Designing a nanobody against an anti-sigma factor antagonist

The target, an anti-sigma factor antagonist from Desulfonatronospira: MERVHIEDKGNMLIVDISREMTMEIVDDLKKEFEDLFSRPWQVMALDLSGVAFMDSAGIGFVTALNNRSLQEGRKFCLLNPSEQVIKTLKLVNLWDLFATYPSLEEISRSLNLEQS

The starting binder, a 125-residue nanobody: QVQLVESGGGLVQTGGSLRLSCAASGRTVILLGMGWFRQAPGKEREFVSSISVIDGSTFYANSVKGRFTISRDNAKNTVYLQMNSLKAEDTAVYYCAASSGWDDPRSGEGSYDYWGQGTQVTVSS

Structure prediction before any mutation:
């Protein structure tokens, strides 16, 4: 059973994680995401709508995805995080550092504004 | 790009104390951990201490536990290493290091993406 559902739209990679993001599963997620970084996308949207809980390992993983995307000259954003995930990121003072959107439409609108 | 600048090294007698500082600058990545390594003449660089930026957890090499304390100042993006009860074997160049990747900060040198130029600590008897 896959932990990650991927929708590859060429320039945008939409990644849906349907489980809790804890230390127990993060090592497996790292392996899956190494393959994703070999693809030619320019925007990764991490869909967190199905994630109810993150511990410090999960937070570190999401932050490292953001860092690696920026280091490779790519964009990273969070899509539709739950209220519990938002609260968690605020408690560690990381919420304001992520680009976040409630929908794919909002991501597309933001990208168009940056290009104009 | 992250830049790390160490300070606070110097000459001190056995039993003395020093406080090392490392200021991190740069705005493009979010640091996940910061730490200290050291390299004595003729030896390989070794882990000393680290701190998680996410939850504040601290880690120490067995050779420094109880004598060294790592701490951090979030407002200044600075980490400190308080070194007490210094011994001759603590003589080394001390390097600040920072991680932006998903590796465990306790995993050794390979977990750290950014390195300072080092500051000399010399402990004389």
């Amino acid at each position: 059973m896959e932990r990650v559902h991927i929708e590859d739209k060429g320039n945008m990679l939409i990644v849906d994680i349907s489980r809790e993001m804890t230390m127990e599963i993060v090592d497996d997620l790292k392996k899956e995401f190494e393959d994703l970084f070999s693809r030619p996308w320019q925007v990764m949207a991490l869909d967190l709508s199905g994630v109810a809980f993150m511990d410090s390992a999960g937070i570190g993983f999401v932050t490292a995805l953001n860092n690696r995307s920026l280091q490779e000259g790519r964009k990273f954003c969070l899509l539709n995080p739950s209220e519990q995930v938002i609260k968690t990121l605020k408690l560690v003072n990381l919420w304001d550092l992520f680009a976040t959107y409630p929908s794919l439409e909002e991501i597309s609108r933001s990208l168009n504004l940056e290009q104009s | 790009q992250v830049q790390l600048v160490e300070s606070g090294g110097g000459l001190v007698q056995t039993g003395g104390s020093l406080r090392l500082s490392c200021a991190a600058s740069g705005r493009t990545v979010i640091l996940l951990g910061m730490g200290w390594f050291r390299q004595a003449p003729g030896k390989e660089r070794e882990f000393v201490s680290s701190i998680s930026v996410i939850d504040g957890s601290t880690f120490y090499a067995n050779s420094v536990k109880g004598r060294f304390t790592i701490s951090r100042d979030n407002a200044k993006n600075t980490v400190y290493l308080q070194m007490n009860s210094l011994k001759a074997e603590d003589t080394a160049v001390y390097y600040c290091a920072a991680s932006s990747g998903w590796d465990d900060p306790r995993s050794g040198e390979g977990s750290y993406d950014y390195w300072g130029q080092g500051t000399q600590v010399t402990v004389s008897s």

The site lay on the target's helices, taking in residues between Met23 and Lys30, a stretch from Ser56 to Gln71, and Leu94 and Leu97. Numbering runs sequentially along each chain and follows no antibody scheme. All structures and binding outcomes here were computed, and none was measured.

At the start, the binder's CDR1 rested Val29, Ile30 and Leu32 on the target's central helix, while Ile54 in CDR2 touched target Ser56 and Ile59. CDR3 supplied Trp102, along with hydrogen bonds from Ser100 and Tyr114. This design served as the current lead, the one against which edits were judged.

The first design combined T28H in CDR1 with S100L in CDR3, and it scored below the current lead. Binder Thr28 had only grazed target Leu70, whereas Ser100 had hydrogen-bonded to target Gln71 and, through the backbone, to Asn67. Leucine has no hydroxyl to offer these amides, which may explain the loss, but the variant had no reliable pose and the edits could not be separated.

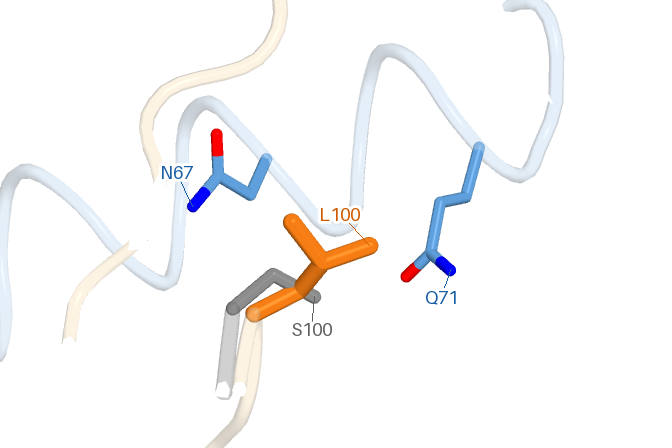
S100L near target Asn67 and Gln71, with the old side chain in gray, the new one in orange and target residues in blue. Each close-up shows one of several predicted models, with close polar atoms joined by dashes; the text follows the consensus of the predictions, so the two can differ.

L32A with I54T was predicted to impair binding. Binder Leu32 had lain against target Thr63 and Ala64, and Ile54 against Ser56 and Ile59. Both edits shrank a hydrophobic side chain, so less nonpolar surface was probably buried, although the new placement was uncertain.

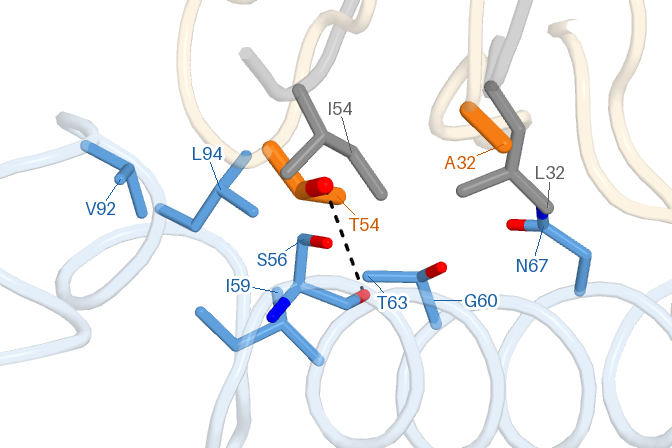
L32A and I54T with target Ser56, Ile59, Gly60, Thr63, Asn67, Val92 and Leu94.

With I30Y in CDR1, the modelled interface improved. Tyrosine kept the isoleucine's contacts with target Thr63 and Leu97 and the backbone hydrogen bond to Asn67, and it also reached Leu94. The longer aromatic side chain apparently covered more of this hydrophobic patch. This design became the current lead.

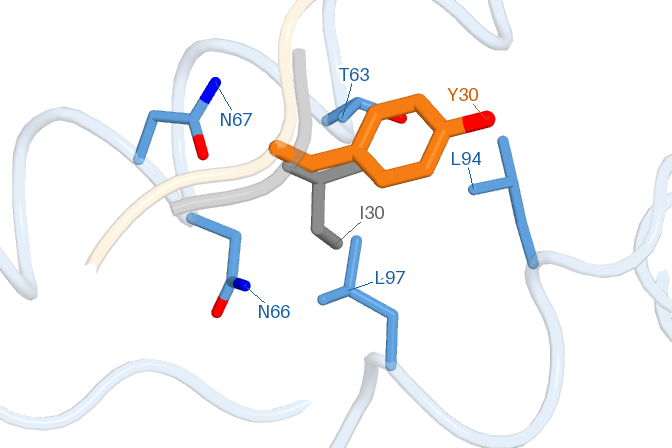
I30Y among target Thr63, Asn66, Asn67, Leu94 and Leu97.

The CDR3 pair S100D and Y112N was inferior by the score and gave no dependable pose. Binder Tyr112 had made no consistent contact with the target. Aspartate at 100 put a charge where a neutral hydroxyl had met target Asn67 and Gln71, a possible cost, though losing Tyr112 could also have altered the loop.

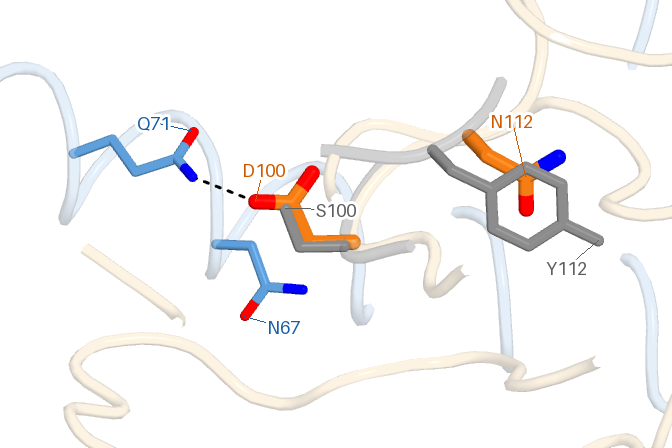
S100D and Y112N, with target Asn67 and Gln71.

For I54F with S100Y, the predicted effect was strongly negative. Aromatic rings replaced the binder's isoleucine beside target Ser56 and Ile59 and its small serine beside Asn67 and Gln71. Crowding was plausible, but without a trustworthy pose it could not be pinned on either ring.

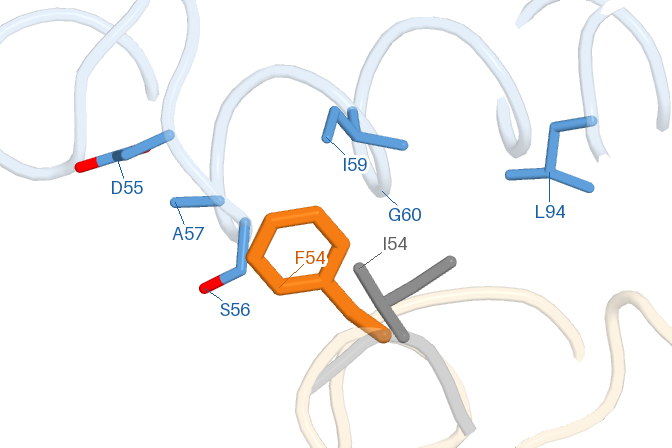
I54F, laid onto the earlier design's pose, with target Asp55, Ser56, Ala57, Ile59, Gly60 and Leu94.

Y30W scored far below the current lead, and the variant could not be placed with confidence. Binder Tyr30 had fitted against target Thr63, Leu94 and Leu97. Since tyrosine had outscored isoleucine here, the likely lesson was a limit on size or shape: the patch accepted a single ring but not the broader indole.

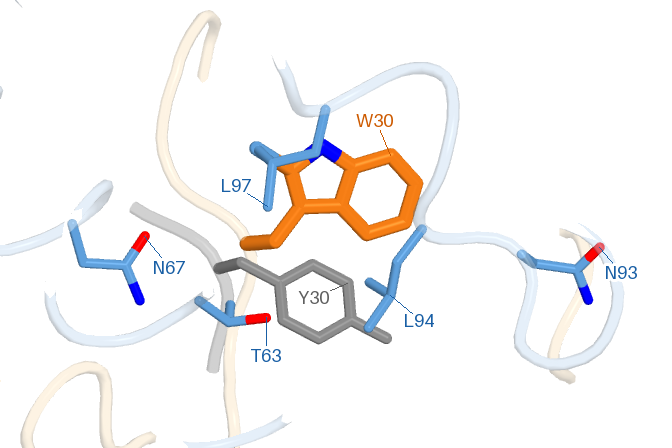
Y30W with target Thr63, Asn67, Asn93, Leu94 and Leu97.

V29R in CDR1 was predicted to impair binding severely. The binder's compact valine had sat against target Asn67 and Gln71. No firm pose emerged for arginine, whose long, charged side chain may have been hard to accommodate beside the hydrogen bonds those residues made.

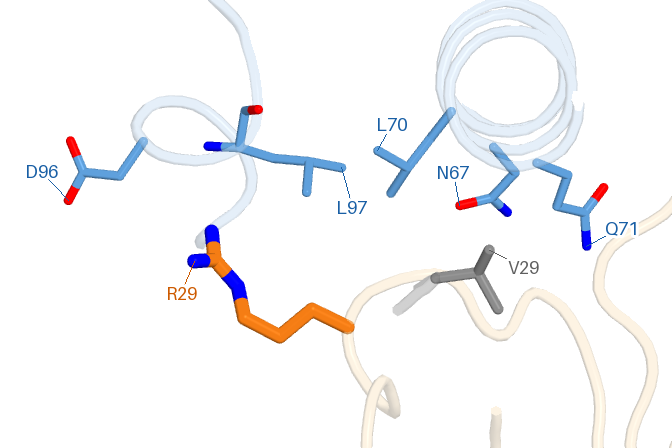
V29R, laid onto the earlier design's pose, with target Asn67, Leu70, Gln71, Asp96 and Leu97.

With W102L, the modelled interface deteriorated sharply and the pose became unreliable. Binder Trp102 had spread across target Lys30, Glu34, Phe61, Ala64 and Leu65, with a backbone hydrogen bond to Lys30. Leucine is hydrophobic too, but presumably lacked the broad, flat surface needed to span these helices.

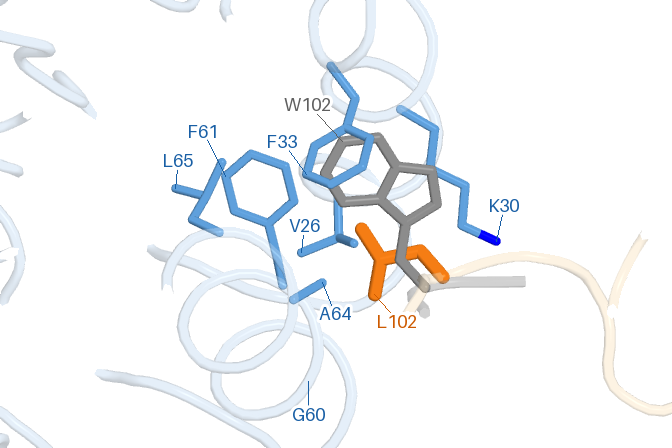
W102L with target Val26, Lys30, Phe33, Gly60, Phe61, Ala64 and Leu65.

L32F was far inferior by the score and yielded no convincing pose. Binder Leu32 had nestled against target Thr63 and Ala64. Such short side chains let a partner come close to the helix backbone, and a rigid ring may have held the binder too far away.

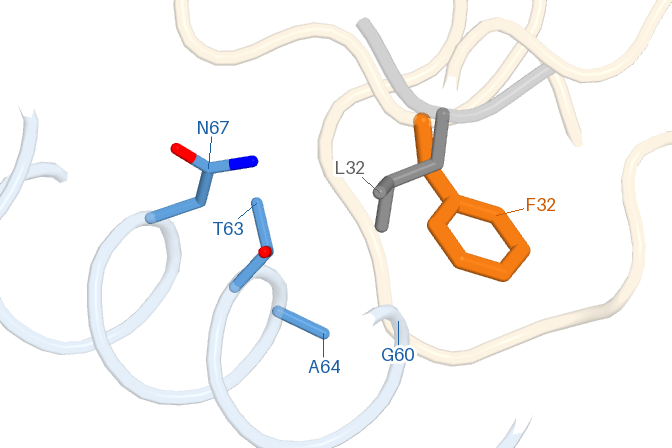
L32F with target Gly60, Thr63, Ala64 and Asn67.

P105D in CDR3 was predicted to improve binding. Neither the proline nor the aspartate touched the target steadily. However, the neighboring binder Asp104 gained a salt bridge with target Lys30, while also approaching the like-charged Asp27. Removing proline's backbone constraint may have let the loop settle differently. The edit joined I30Y in the current lead.

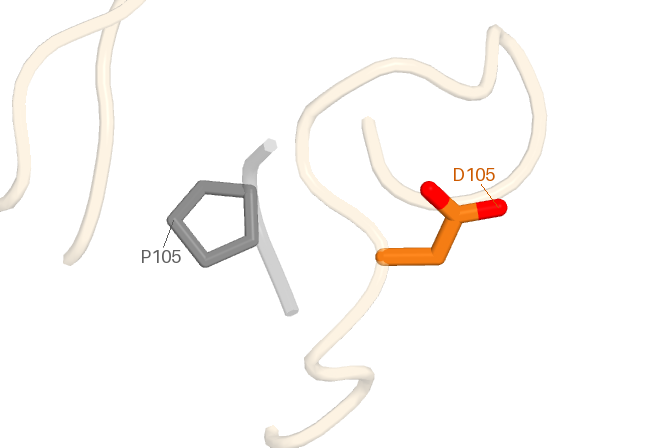
P105D, with the old binder laid onto the new pose and no target residue near enough to draw.

D55R in CDR2 with G101L in CDR3 had a strongly negative predicted effect. Binder residue 55 still touched target Ser56, residue 101 still only brushed Ala64, and Asp104 no longer sat near target Asp27, which should if anything have helped. The contacts did not explain the result.

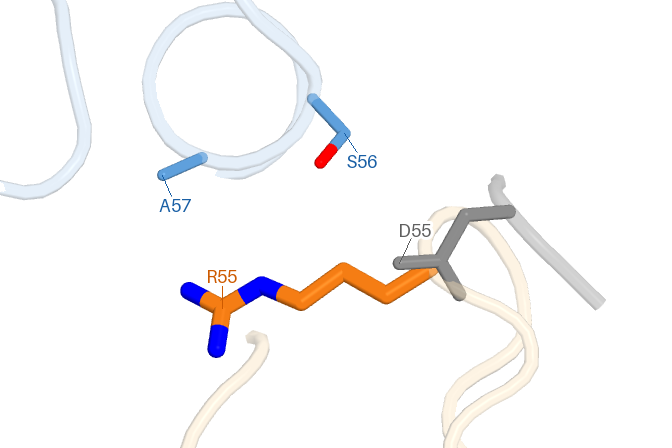
D55R with target Ser56 and Ala57.

Y30W was tried again, now alongside Asp105, and scored far below the current lead. A well-defined pose, with binder Tyr30 on target Thr63, Leu94 and Leu97, gave way to an uncertain one. The repeat supported the inference that tryptophan fitted this patch poorly.

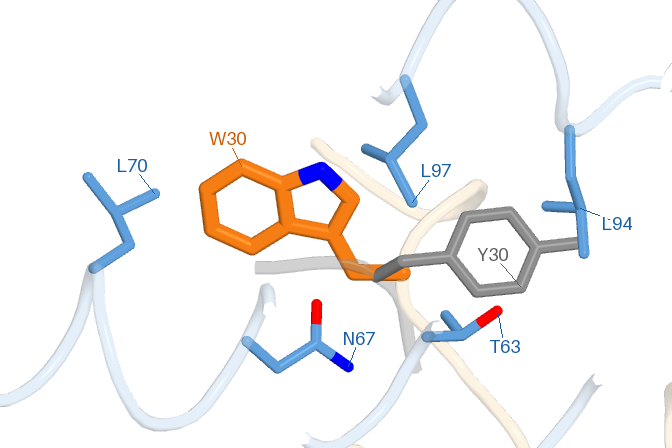
Y30W with target Thr63, Asn67, Leu70, Leu94 and Leu97.

With S52D in CDR2 and R106Y in CDR3, the modelled interface improved greatly. Neither position made lasting contact with the target before or after. Instead binder Trp102 shifted, leaving target Glu34, Ala64 and Leu65 and gaining Val26, Ala57 and Gly60. The edits may have reshaped the loops so that the indole sat more snugly, since alanine and glycine leave room for a flat ring. Neither edit was tested alone, and both were carried into the current lead.

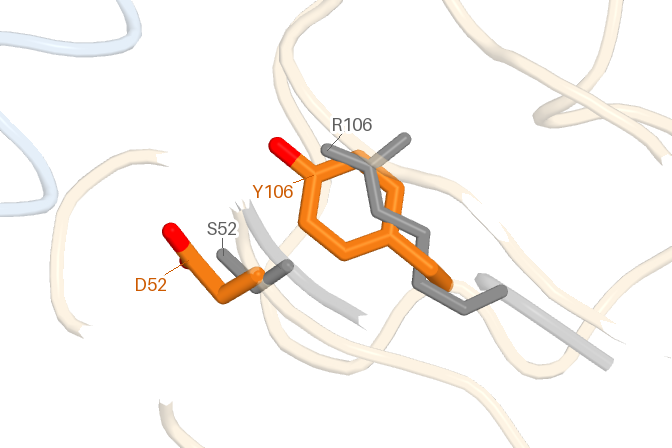
S52D and R106Y, with no target residue near enough to draw.

The reversion Y30I was predicted to impair binding. Isoleucine retained target Thr63, Leu97 and the backbone hydrogen bond to Asn67, but lost Leu94. This mirrored the earlier edit and strengthened the case that tyrosine's advantage lay in reaching Leu94.

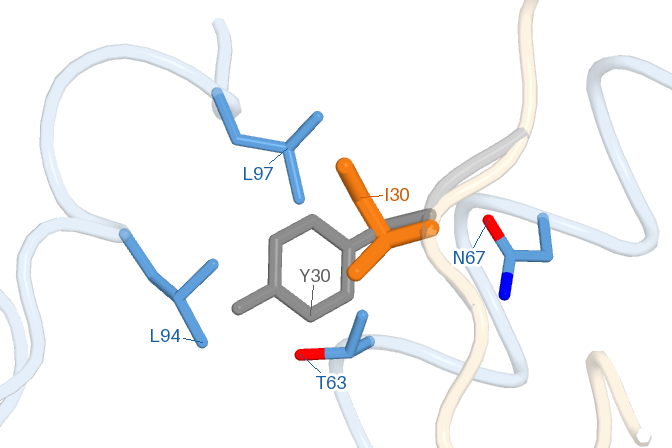
Y30I with target Thr63, Asn67, Leu94 and Leu97.

I54F with W102Q scored far below the current lead. Binder Phe54 added target Val92 and Leu94 to the existing contacts with Ser56 and Ile59. Gln102, though, kept only target Lys30 and Gly60, giving up Met23, Val26, Ala57 and Phe61. Binder Leu32 also lost target Gly60, and binder Asp55 lost its packing and hydrogen bond with Ser56. Given W102L, removing the indole was the likelier cause, but Phe54 was never tested alone.

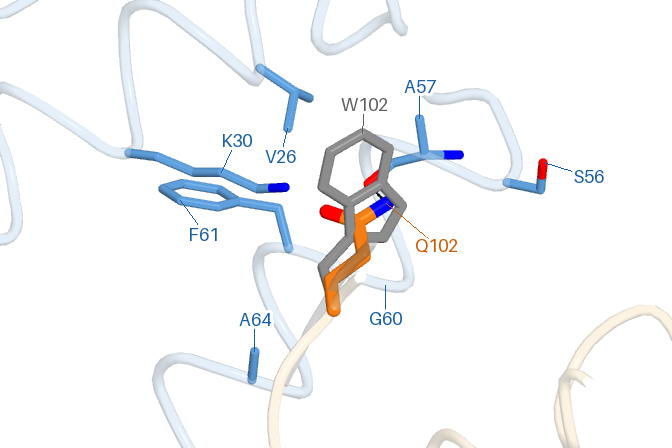
W102Q with target Val26, Lys30, Ser56, Ala57, Gly60, Phe61 and Ala64.

The predicted effect of L32Y was strongly negative, with no credible pose. In the current lead, binder Leu32 lay against target Gly60 as well as Thr63 and Ala64. That close fit probably left little room for a ring or its polar hydroxyl.

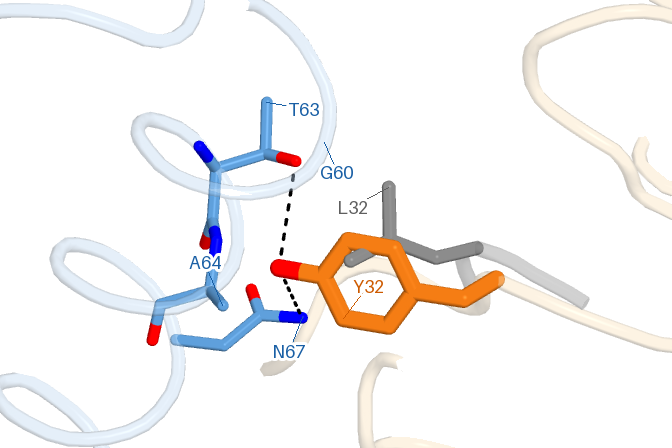
L32Y with target Gly60, Thr63, Ala64 and Asn67.

L32F, retried on this lead, was far inferior by the score, and its placement was again uncertain. Phenylalanine lacks tyrosine's hydroxyl, so the ring itself seemed the poor match for target Gly60, Thr63 and Ala64.

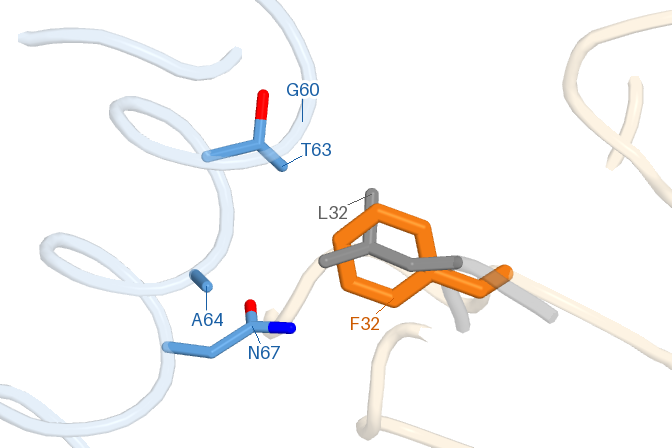
L32F beside target Gly60, Thr63, Ala64 and Asn67.

The best design overall carried I30Y, S52D, P105D and R106Y. It scored far above the start and had a confidently predicted interface. Its sequence was: QVQLVESGGGLVQTGGSLRLSCAASGRTVYLLGMGWFRQAPGKEREFVSSIDVIDGSTFYANSVKGRFTISRDNAKNTVYLQMNSLKAEDTAVYYCAASSGWDDDYSGEGSYDYWGQGTQVTVSS

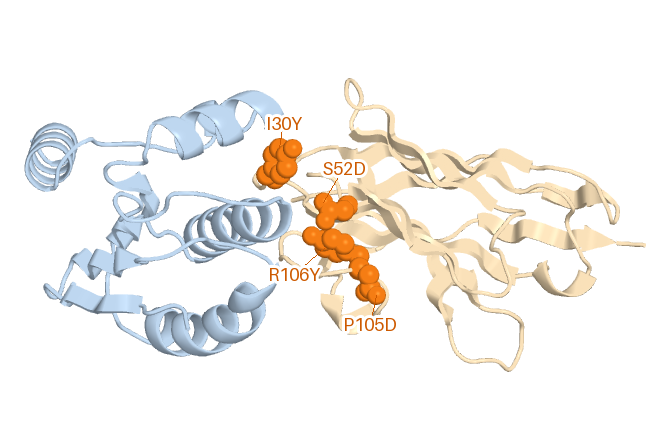
The whole final complex, with the target in pale blue, the binder in pale orange and the side chains that differ from the start as orange spheres.

The predictions favored hydrophobic side chains matched closely in size to each patch of this target. They favored tryptophan at binder position 102, lying among target Met23, Val26, Lys30, Ala57, Gly60 and Phe61; tyrosine at 30, reaching target Thr63, Leu94 and Leu97; and leucine at 32, against target Gly60, Thr63 and Ala64. Around these, the best model kept a compact Val29 and hydrogen bonds from Ser100 and Tyr114 at the target's Asn67 and Gln71 pair, with binder Ile54 and Asp55 beside target Ser56. The support for residues 54, 55 and 100 came only from paired edits, and Tyr114 was never varied.

The predictions disfavored rings at binder position 32, tryptophan at 30, arginine at 29 and smaller side chains at 102. They also favored Asp105 and the pair Asp52 and Tyr106, which suggests that loop residues off the interface can matter by positioning those that touch the target.